Changing a two-helix minibinder against an Acidobacteriota Tat signal domain protein

The surface covered by the binder was a largely hydrophobic stretch formed by several target helices, with the target's N-terminal segment along one side and arginines around the rim. The target was a twin-arginine translocation signal domain-containing protein from an Acidobacteriota bacterium, and the sequence used may be just one domain of it.

Target sequence: MQPITRRKFSQIISAAGLAGTALLETMYAEMQDAGGISLESVRSFLALSGTKVQDDQIVSVQASLERALDSMKRIRDRTVPQNREPAVIFRVRR

The starting design was a 65-residue minibinder with two helices, the first rich in isoleucine.

Starting sequence: MSENEEKIITIIIIFIGLILLPEIIEEYREQGLNPEEYMDEIMDITYDEAEKIAEEIMEEEKKQQ

Predicted complex (target, then binder):
């Protein structure tokens, strides 16, 4: 299954730049402060990605983005160095 | 897969990609590599990881319906 091409993915990610970084920081802050991202942030991301969804899907998108943030927080917590000498795992590349 | 599901997984792939890209770039820098020389490889890795995570998220959502 290929819902988006690699080329289109790269174009969107490259074009997002600082705006994408700022939006992510906002969303992380909303998760910490309110326990969930705002619909305003969801709409901003949809505009950045060039994707439109029907109004009845906005809440589903919100839930999926929140789940993604939780998943990435769990990954970061495992790989972030602590005060003691934690193991550092190198990714293997072809 | 329905048209709406394709849109949602696309949104998630892009979202995860935005989170992962700077982390993968920093991994290259920590190893002493210049990310600009490896950007094609970095983008491929970012896409593959983002797609994998997005599929896991979508599968979890289906189980809860």
């Amino acid at each position: 299954m290929q819902p988006i091409t690699r080329r289109k993915f790269s174009q969107i990610i490259s074009a997002a730049g600082l705006a994408g970084t700022a939006l992510l920081e906002t969303m992380y802050a909303e998760m910490q402060d309110a326990g969930g991202i705002s619909l305003e942030s969801v709409r901003s991301f949809l505009a950045l990605s060039g994707t439109k969804v029907q109004d009845d899907q906005i809440v589903s998108v919100q839930a999926s983005l929140e789940r993604a943030l939780d998943s990435m927080k769990r990954i970061r917590d495992r790989t972030v160095p602590q005060n003691r000498e934690p193991a550092v795992i190198f990714r293997v590349r072809r | 897969m329905s048209e709406n599901e394709e849109k949602i997984i696309t949104i998630i792939i892009i979202f995860i990609g935005l989170i992962l890209l700077p982390e993968i770039i920093e991994e290259y820098r920590e190893q002493g590599l210049n990310p600009e020389e490896y950007m094609d490889e970095i983008m491929d890795i970012t896409y593959d990881e983002a797609e994998k995570i997005a599929e896991e998220i979508m599968e979890e959502e289906k189980k809860q319906q």

All structures and all shifts in binding described here came from computation, not experiment. Each trial was made on, and compared with, the best design so far, called the template. Changes always refer to binder residues.

The first trial combined E23K, K52E and E60D, and predicted affinity was about the same. Binder E23 had formed a salt bridge with target R76, which the lysine only grazed. The new E52 gained a salt bridge with target R93, while position 60 made no steady contact either way. One ion pair may have replaced another, or neither mattered much. The starting design remained the template.

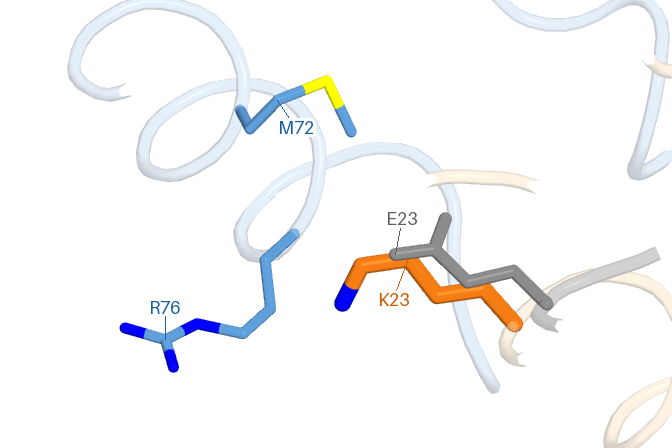
E23K is shown near target M72 and R76, with the old side chain gray, the new one orange and target residues blue. In every panel, a dashed line is a polar contact in that particular model; the text follows the consensus of the predictions, so the two can differ.

With F15P, T46I and Q64K in trial 2, the modelled interface deteriorated. Binder F15 had sat in a pocket of target L24, M27, F45, L65, A68 and L69, of which proline reached only F45. Proline also lacks the amide hydrogen that a helix needs. Binder K64 replaced a hydrogen bond to target R67 with a nearby like charge, while I46 kept the contact with target F9. The emptied pocket was the likeliest cause, though repulsion may have contributed.

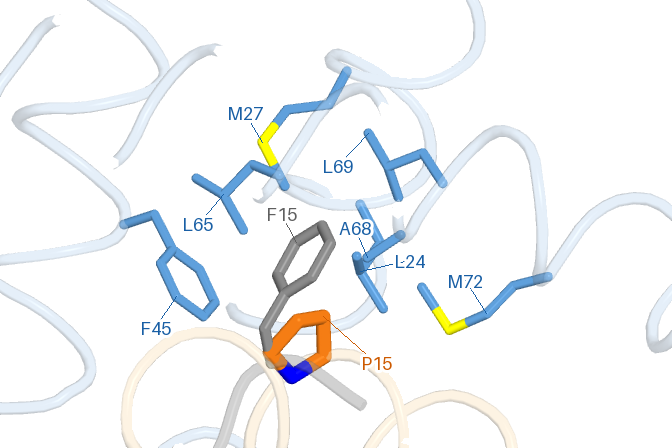
F15P is shown with target L24, M27, F45, L65, A68 and L69.

Trial 3 introduced E23Y, Y28E and I53F, which were predicted to be tolerated. Binder Y23 lay against target R76 and hydrogen-bonded to it in place of the salt bridge. F53 kept target M72 and extended to I75, and position 28 had no steady partner before or after. The added aromatic surface brought no evident gain, and the template stood.

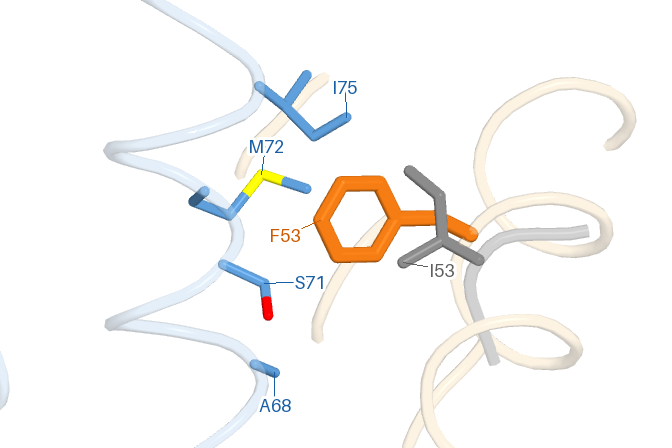
I53F is shown with target A68, S71, M72 and I75.

F15A, L18S and I24F, in trial 4, were predicted to weaken binding. Alanine at binder position 15 retained only target F45. Binder L18 had rested on target I13, L24 and F45, but serine scarcely reached this patch, and position 24 stayed off the target. Shrinking two side chains on neighbouring helical turns probably left the hydrophobic core underfilled.

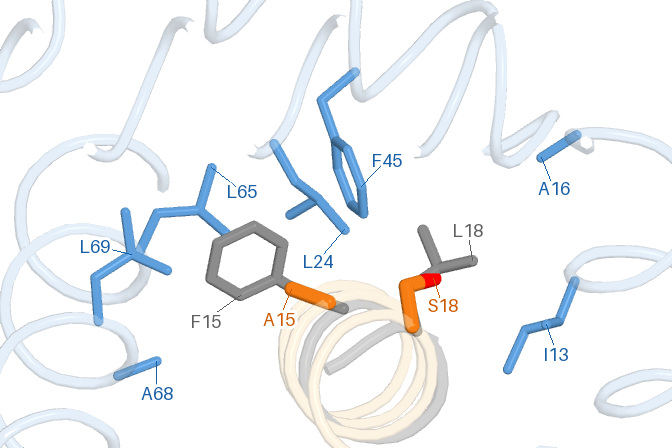
F15A and L18S are shown with target I13, L24, F45, L65 and L69.

Trial 5 brought K7R, L18M and L20Y, and left predicted affinity essentially level. Binder R7 preserved the hydrogen bond to the backbone of target K52 and added contact with V53. M18 held target I13 and F45 while trading L24 for A16 and L48, and Y20 met target M72 as leucine had. Each replacement could apparently do its predecessor's job, but none was kept.

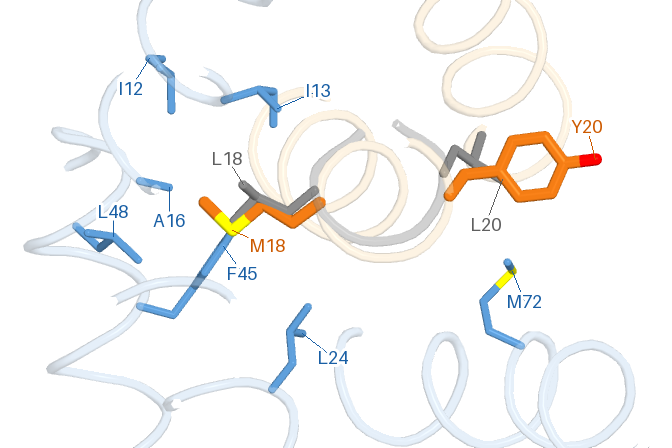
L18M and L20Y are shown with target I13, A16, L24, F45, L48 and M72.

The single change E27L in trial 6 was predicted to be neutral. The binder gave up a salt bridge with target R93 for a hydrophobic contact with target I89. Either the exchange was even or this peripheral site counted for little.

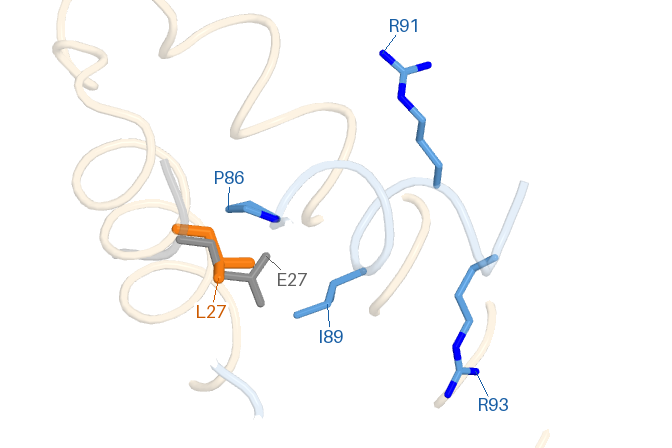
E27L is shown with target P86, I89, R91 and R93.

In trial 7, G17I was predicted to diminish binding. Binder G17 had only brushed target F9 and I13, and isoleucine made proper contact with both. Further along the helix, however, binder I9 and I13 lost target P3 and I4, and binder T10 lost its hydrogen bond to the P3 backbone. Glycine probably allowed a close approach that the branched side chain obstructed, so filling an apparent gap disturbed the fit elsewhere.

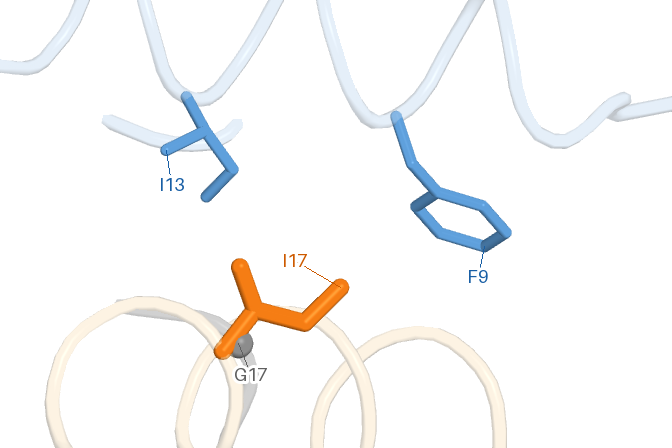
G17I is shown with target F9 and I13.

Trial 8 tested E61D, with little effect on predicted affinity. The shorter acid kept its packing and salt bridge with target R67 but dropped the hydrogen bond to target S64, and binder I16 slipped off target M72. Those losses appeared to be affordable.

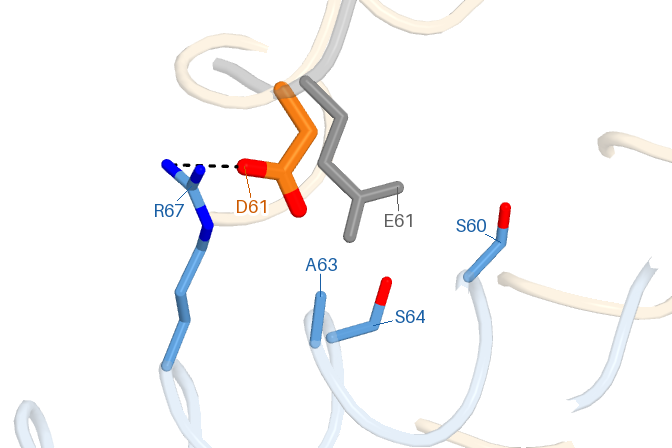
E61D is shown with target S64 and R67.

I16A, I24L and D44N followed in trial 9 and were predicted to be tolerated. Binder A16 no longer reached target A68 or M72, and L24 just skimmed target V88. Binder N44 hydrogen-bonded to target R6 where aspartate had made a salt bridge. Position 16 thus seemed undemanding, although a new contact between binder I53 and target I75 may have compensated. The template was unchanged.

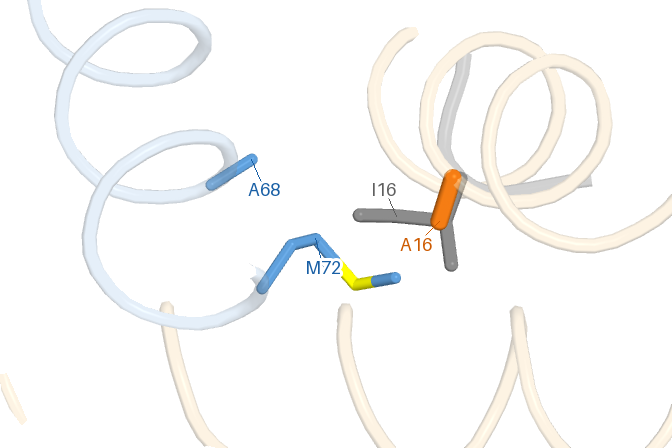
I16A is shown with target A68 and M72.

Predicted affinity was lower in trial 10, which combined I8H, T10Y and F15Y. Binder H8 gained a hydrogen bond to target S64. Y10 moved onto target T5, abandoning I4 and the P3 backbone, and binder Y47 lost its hydrogen bond to the target I4 backbone. Y15 kept the phenylalanine's partners but brought a hydroxyl into nonpolar surroundings. Either that polar group or the disturbed N-terminal segment could have been responsible.

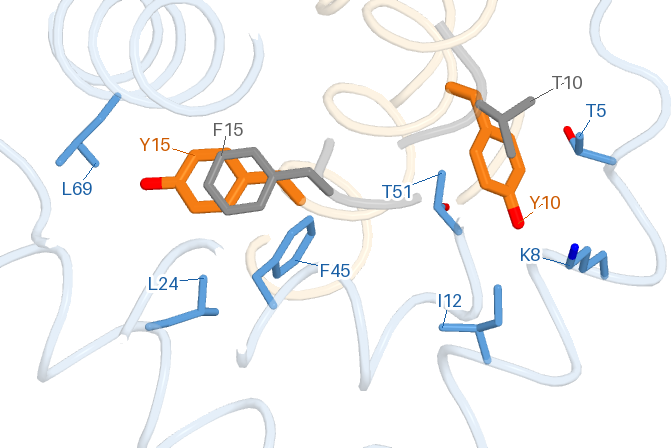
F15Y and T10Y are shown with target T5, I12, L24, F45 and L69.

I13R, in trial 11, left the modelled interface about as good as before. The arginine still lay on target F9 but lost I4. Binder I9 and T10 also let go of target P3, while binder Y47 picked up target T5. Similar losses had accompanied G17I, so they were probably not the whole explanation there.

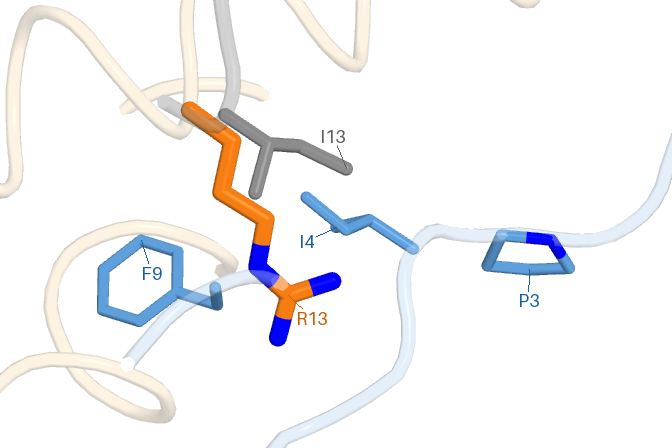
I13R is shown with target P3, I4 and F9.

Trial 12 made the changes E6Q, I11L and E30R, and the modelled interface improved. Binder L11 touched the same target residues as isoleucine had: F45, L46, T51 and V61. Q6 only grazed target M1 and P3, and R30 had no steady partner. Elsewhere, binder I8, A50 and I53 gained target V61, F9 and I75, respectively, while binder I57 lost target R67. Leucine favors helices more than isoleucine does and may have seated the binder better, but the contacts did not single out a cause. All three changes entered the new template.

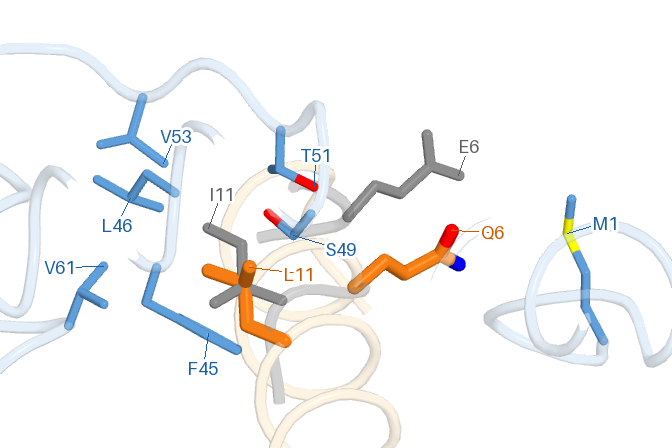
I11L and E6Q are shown with target M1, F45, L46, T51 and V61.

The combination of T10I, L11I and I19L in trial 13 was predicted to be damaging. Binder I10 lay against target P3 and I4 but could not make threonine's side-chain hydrogen bond. Restored I11 kept the same partners, and L19 added target Y28 and L69 to L24 and M72. Binder K7 lost its hydrogen bond to the target K52 backbone, and binder I8 lost target V61. The result fitted a preference for a polar residue at 10 or leucine at 11, without separating the two.

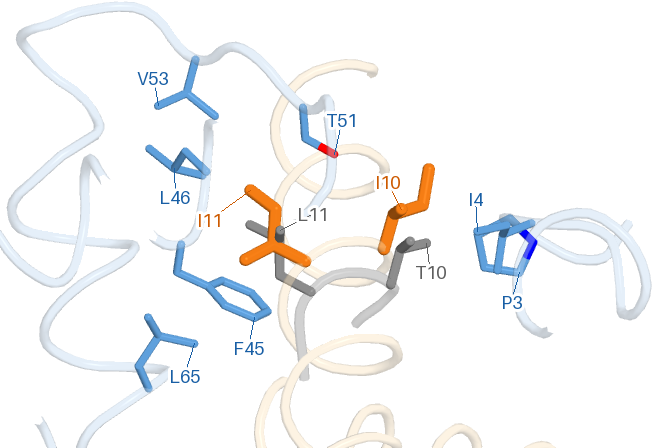
L11I and T10I are shown with target P3, I4, F45, L46 and T51.

For I8L, F15N and E23R in trial 14, predicted affinity was far lower. The binder could not be placed reliably, so there were no new contacts to interpret. The old side chains had engaged target V61, the hydrophobic pocket and target R76, respectively. Since position 23 had already accepted a positive charge, suspicion fell mainly on asparagine, a small polar residue poorly suited to the pocket that binder F15 had filled.

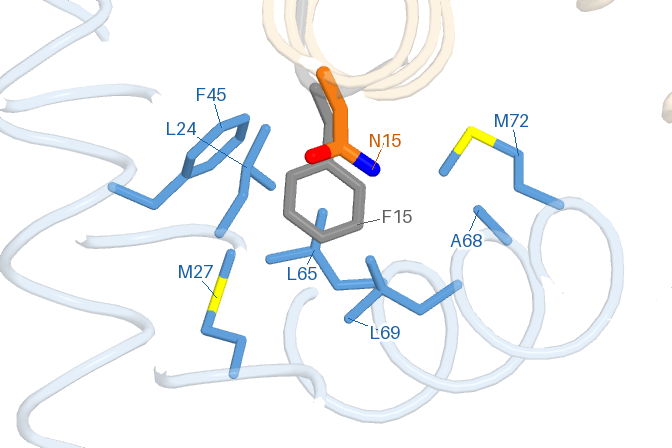
F15N is shown with target L24, M27, F45, L65, A68 and L69.

Trial 15 introduced L11Q, I14M and E23Q, which were predicted to weaken binding greatly. Binder Q11 hydrogen-bonded to target S49 and T51 but lost V61. M14 kept target I4 and I12 while losing F45 and S49, and Q23 gave up the salt bridge with target R76. That bridge had seemed dispensable earlier, which pointed to positions 11 and 14. The new hydrogen bonds probably could not repay the cost of burying an amide and loosening the core.

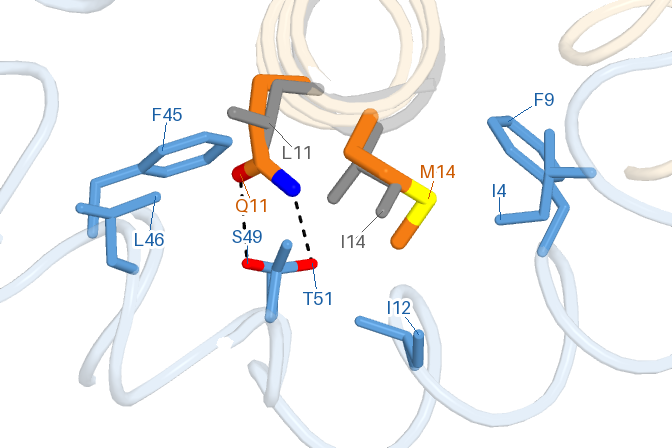
L11Q and I14M are shown with target I4, I12, F45, L46, S49 and T51.

I8L, Q31M and Y47F in trial 16 were predicted to make little difference. Binder L8 added target S64 to V61, and M31 reached target V92. Without the hydroxyl, binder F47 lost hydrogen bonds to target Q2 and the I4 backbone, but its ring stayed on R6 and F9 and also met T5. The ring may have mattered more than the hydroxyl. This trial also made I8L an unlikely culprit in trial 14, though the template stayed as it was.

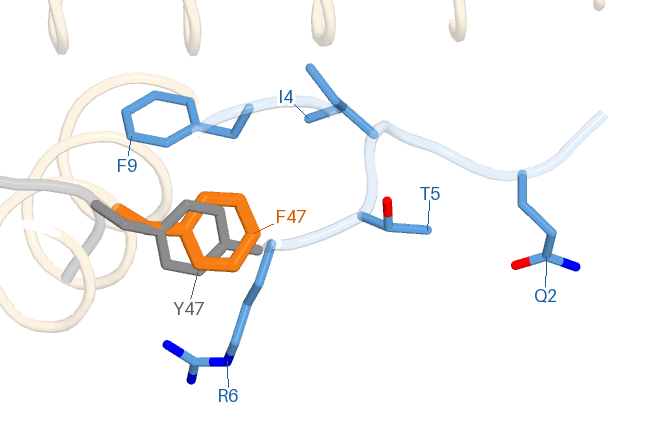
Y47F is shown with target Q2, I4, T5, R6 and F9.

Trial 17 reversed a charge with E27K, and predicted affinity held steady. In this template binder E27 had no stable partner, and lysine merely brushed target P86. Together with E27L, this suggested that the position contributed little.

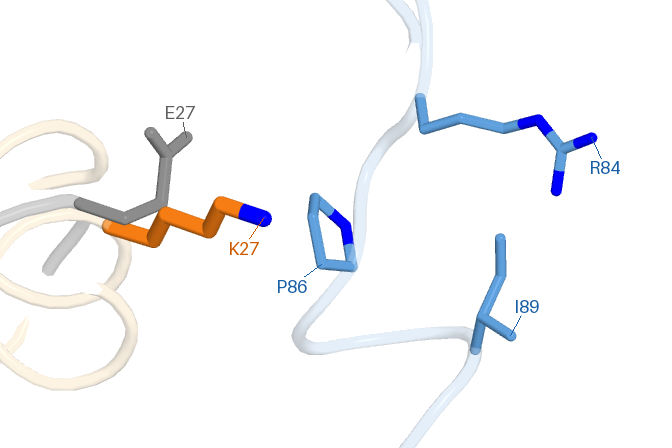
E27K is shown with target R84, P86 and I89.

T10N, in trial 18, was predicted to strengthen binding. Binder T10 had hydrogen-bonded to the backbone of target P3, whereas asparagine bonded to the backbones of Q2 and I4 and packed against P3 and I4. Its amide can both donate and accept hydrogen bonds, which suits an exposed stretch of main chain. Binder E3 and Q6 also settled against the target's first residues, although binder I9 lost target P3 and binder Y47 lost its bond to target Q2. As the only change, T10N could take the credit, probably by securing the N-terminal segment, and it joined the template.

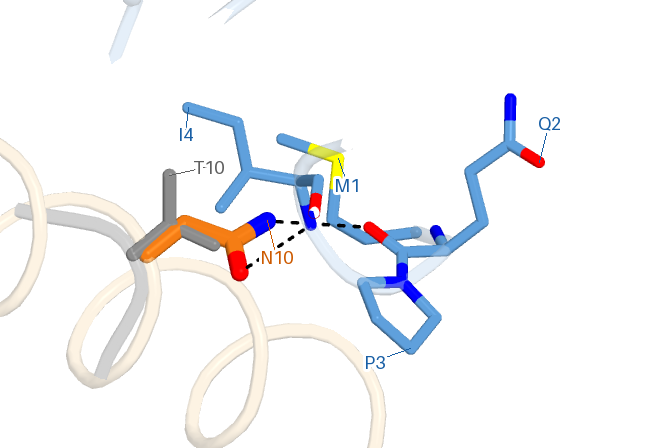
T10N is shown with target M1, Q2, P3 and I4.

With I8K, I14Y and M43A in trial 19, the modelled interface deteriorated sharply. Binder K8 lay against target S64, and A43 kept target S10 but lost I13. Y14 retained the isoleucine's partners and added target F9, yet binder E3, K7 and L18 came away from target M1, V53 and L24, respectively. The ring may have been too bulky for its site, though the other changes could have shared the blame.

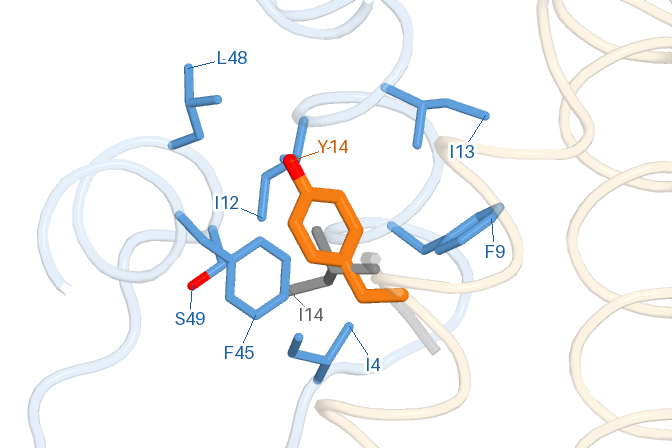
I14Y is shown with target I4, F9, I12, F45 and S49.

The best design overall was the template from trial 18, carrying E6Q, T10N, I11L and E30R. Its modelled interface was confident, and its predicted affinity was far higher than that of the starting design.

Final sequence: MSENEQKIINLIIIFIGLILLPEIIEEYRRQGLNPEEYMDEIMDITYDEAEKIAEEIMEEEKKQQ

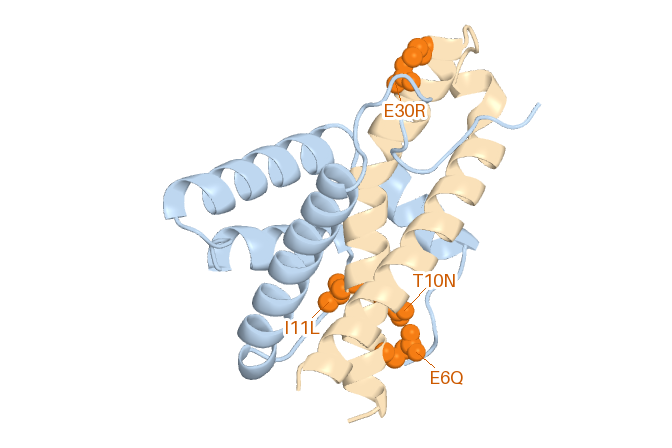
The final complex is shown with the target pale blue, the binder pale orange and side chains that differ from the start as orange spheres.

The predictions favored a closely fitted hydrophobic face on the binder's first helix, gathered around target F45. That meant leucine at binder position 11, isoleucine at 14, phenylalanine at 15, and leucine or methionine at 18. Every trial that replaced I14 or F15 lowered predicted affinity, although always alongside other changes. Beside this core, the predictions favored asparagine at binder position 10 to pair with the target's N-terminal backbone, and glycine over isoleucine at 17. On the second helix, tyrosine or phenylalanine served at 47, against target R6 and F9.

The rim was more forgiving, and individual salt bridges from binder positions 23, 27 and 44 could be exchanged without a net predicted cost. The predictions argued against small or polar side chains in the core, proline within the first helix, and extra bulk at 14 or 17, even where it added contacts.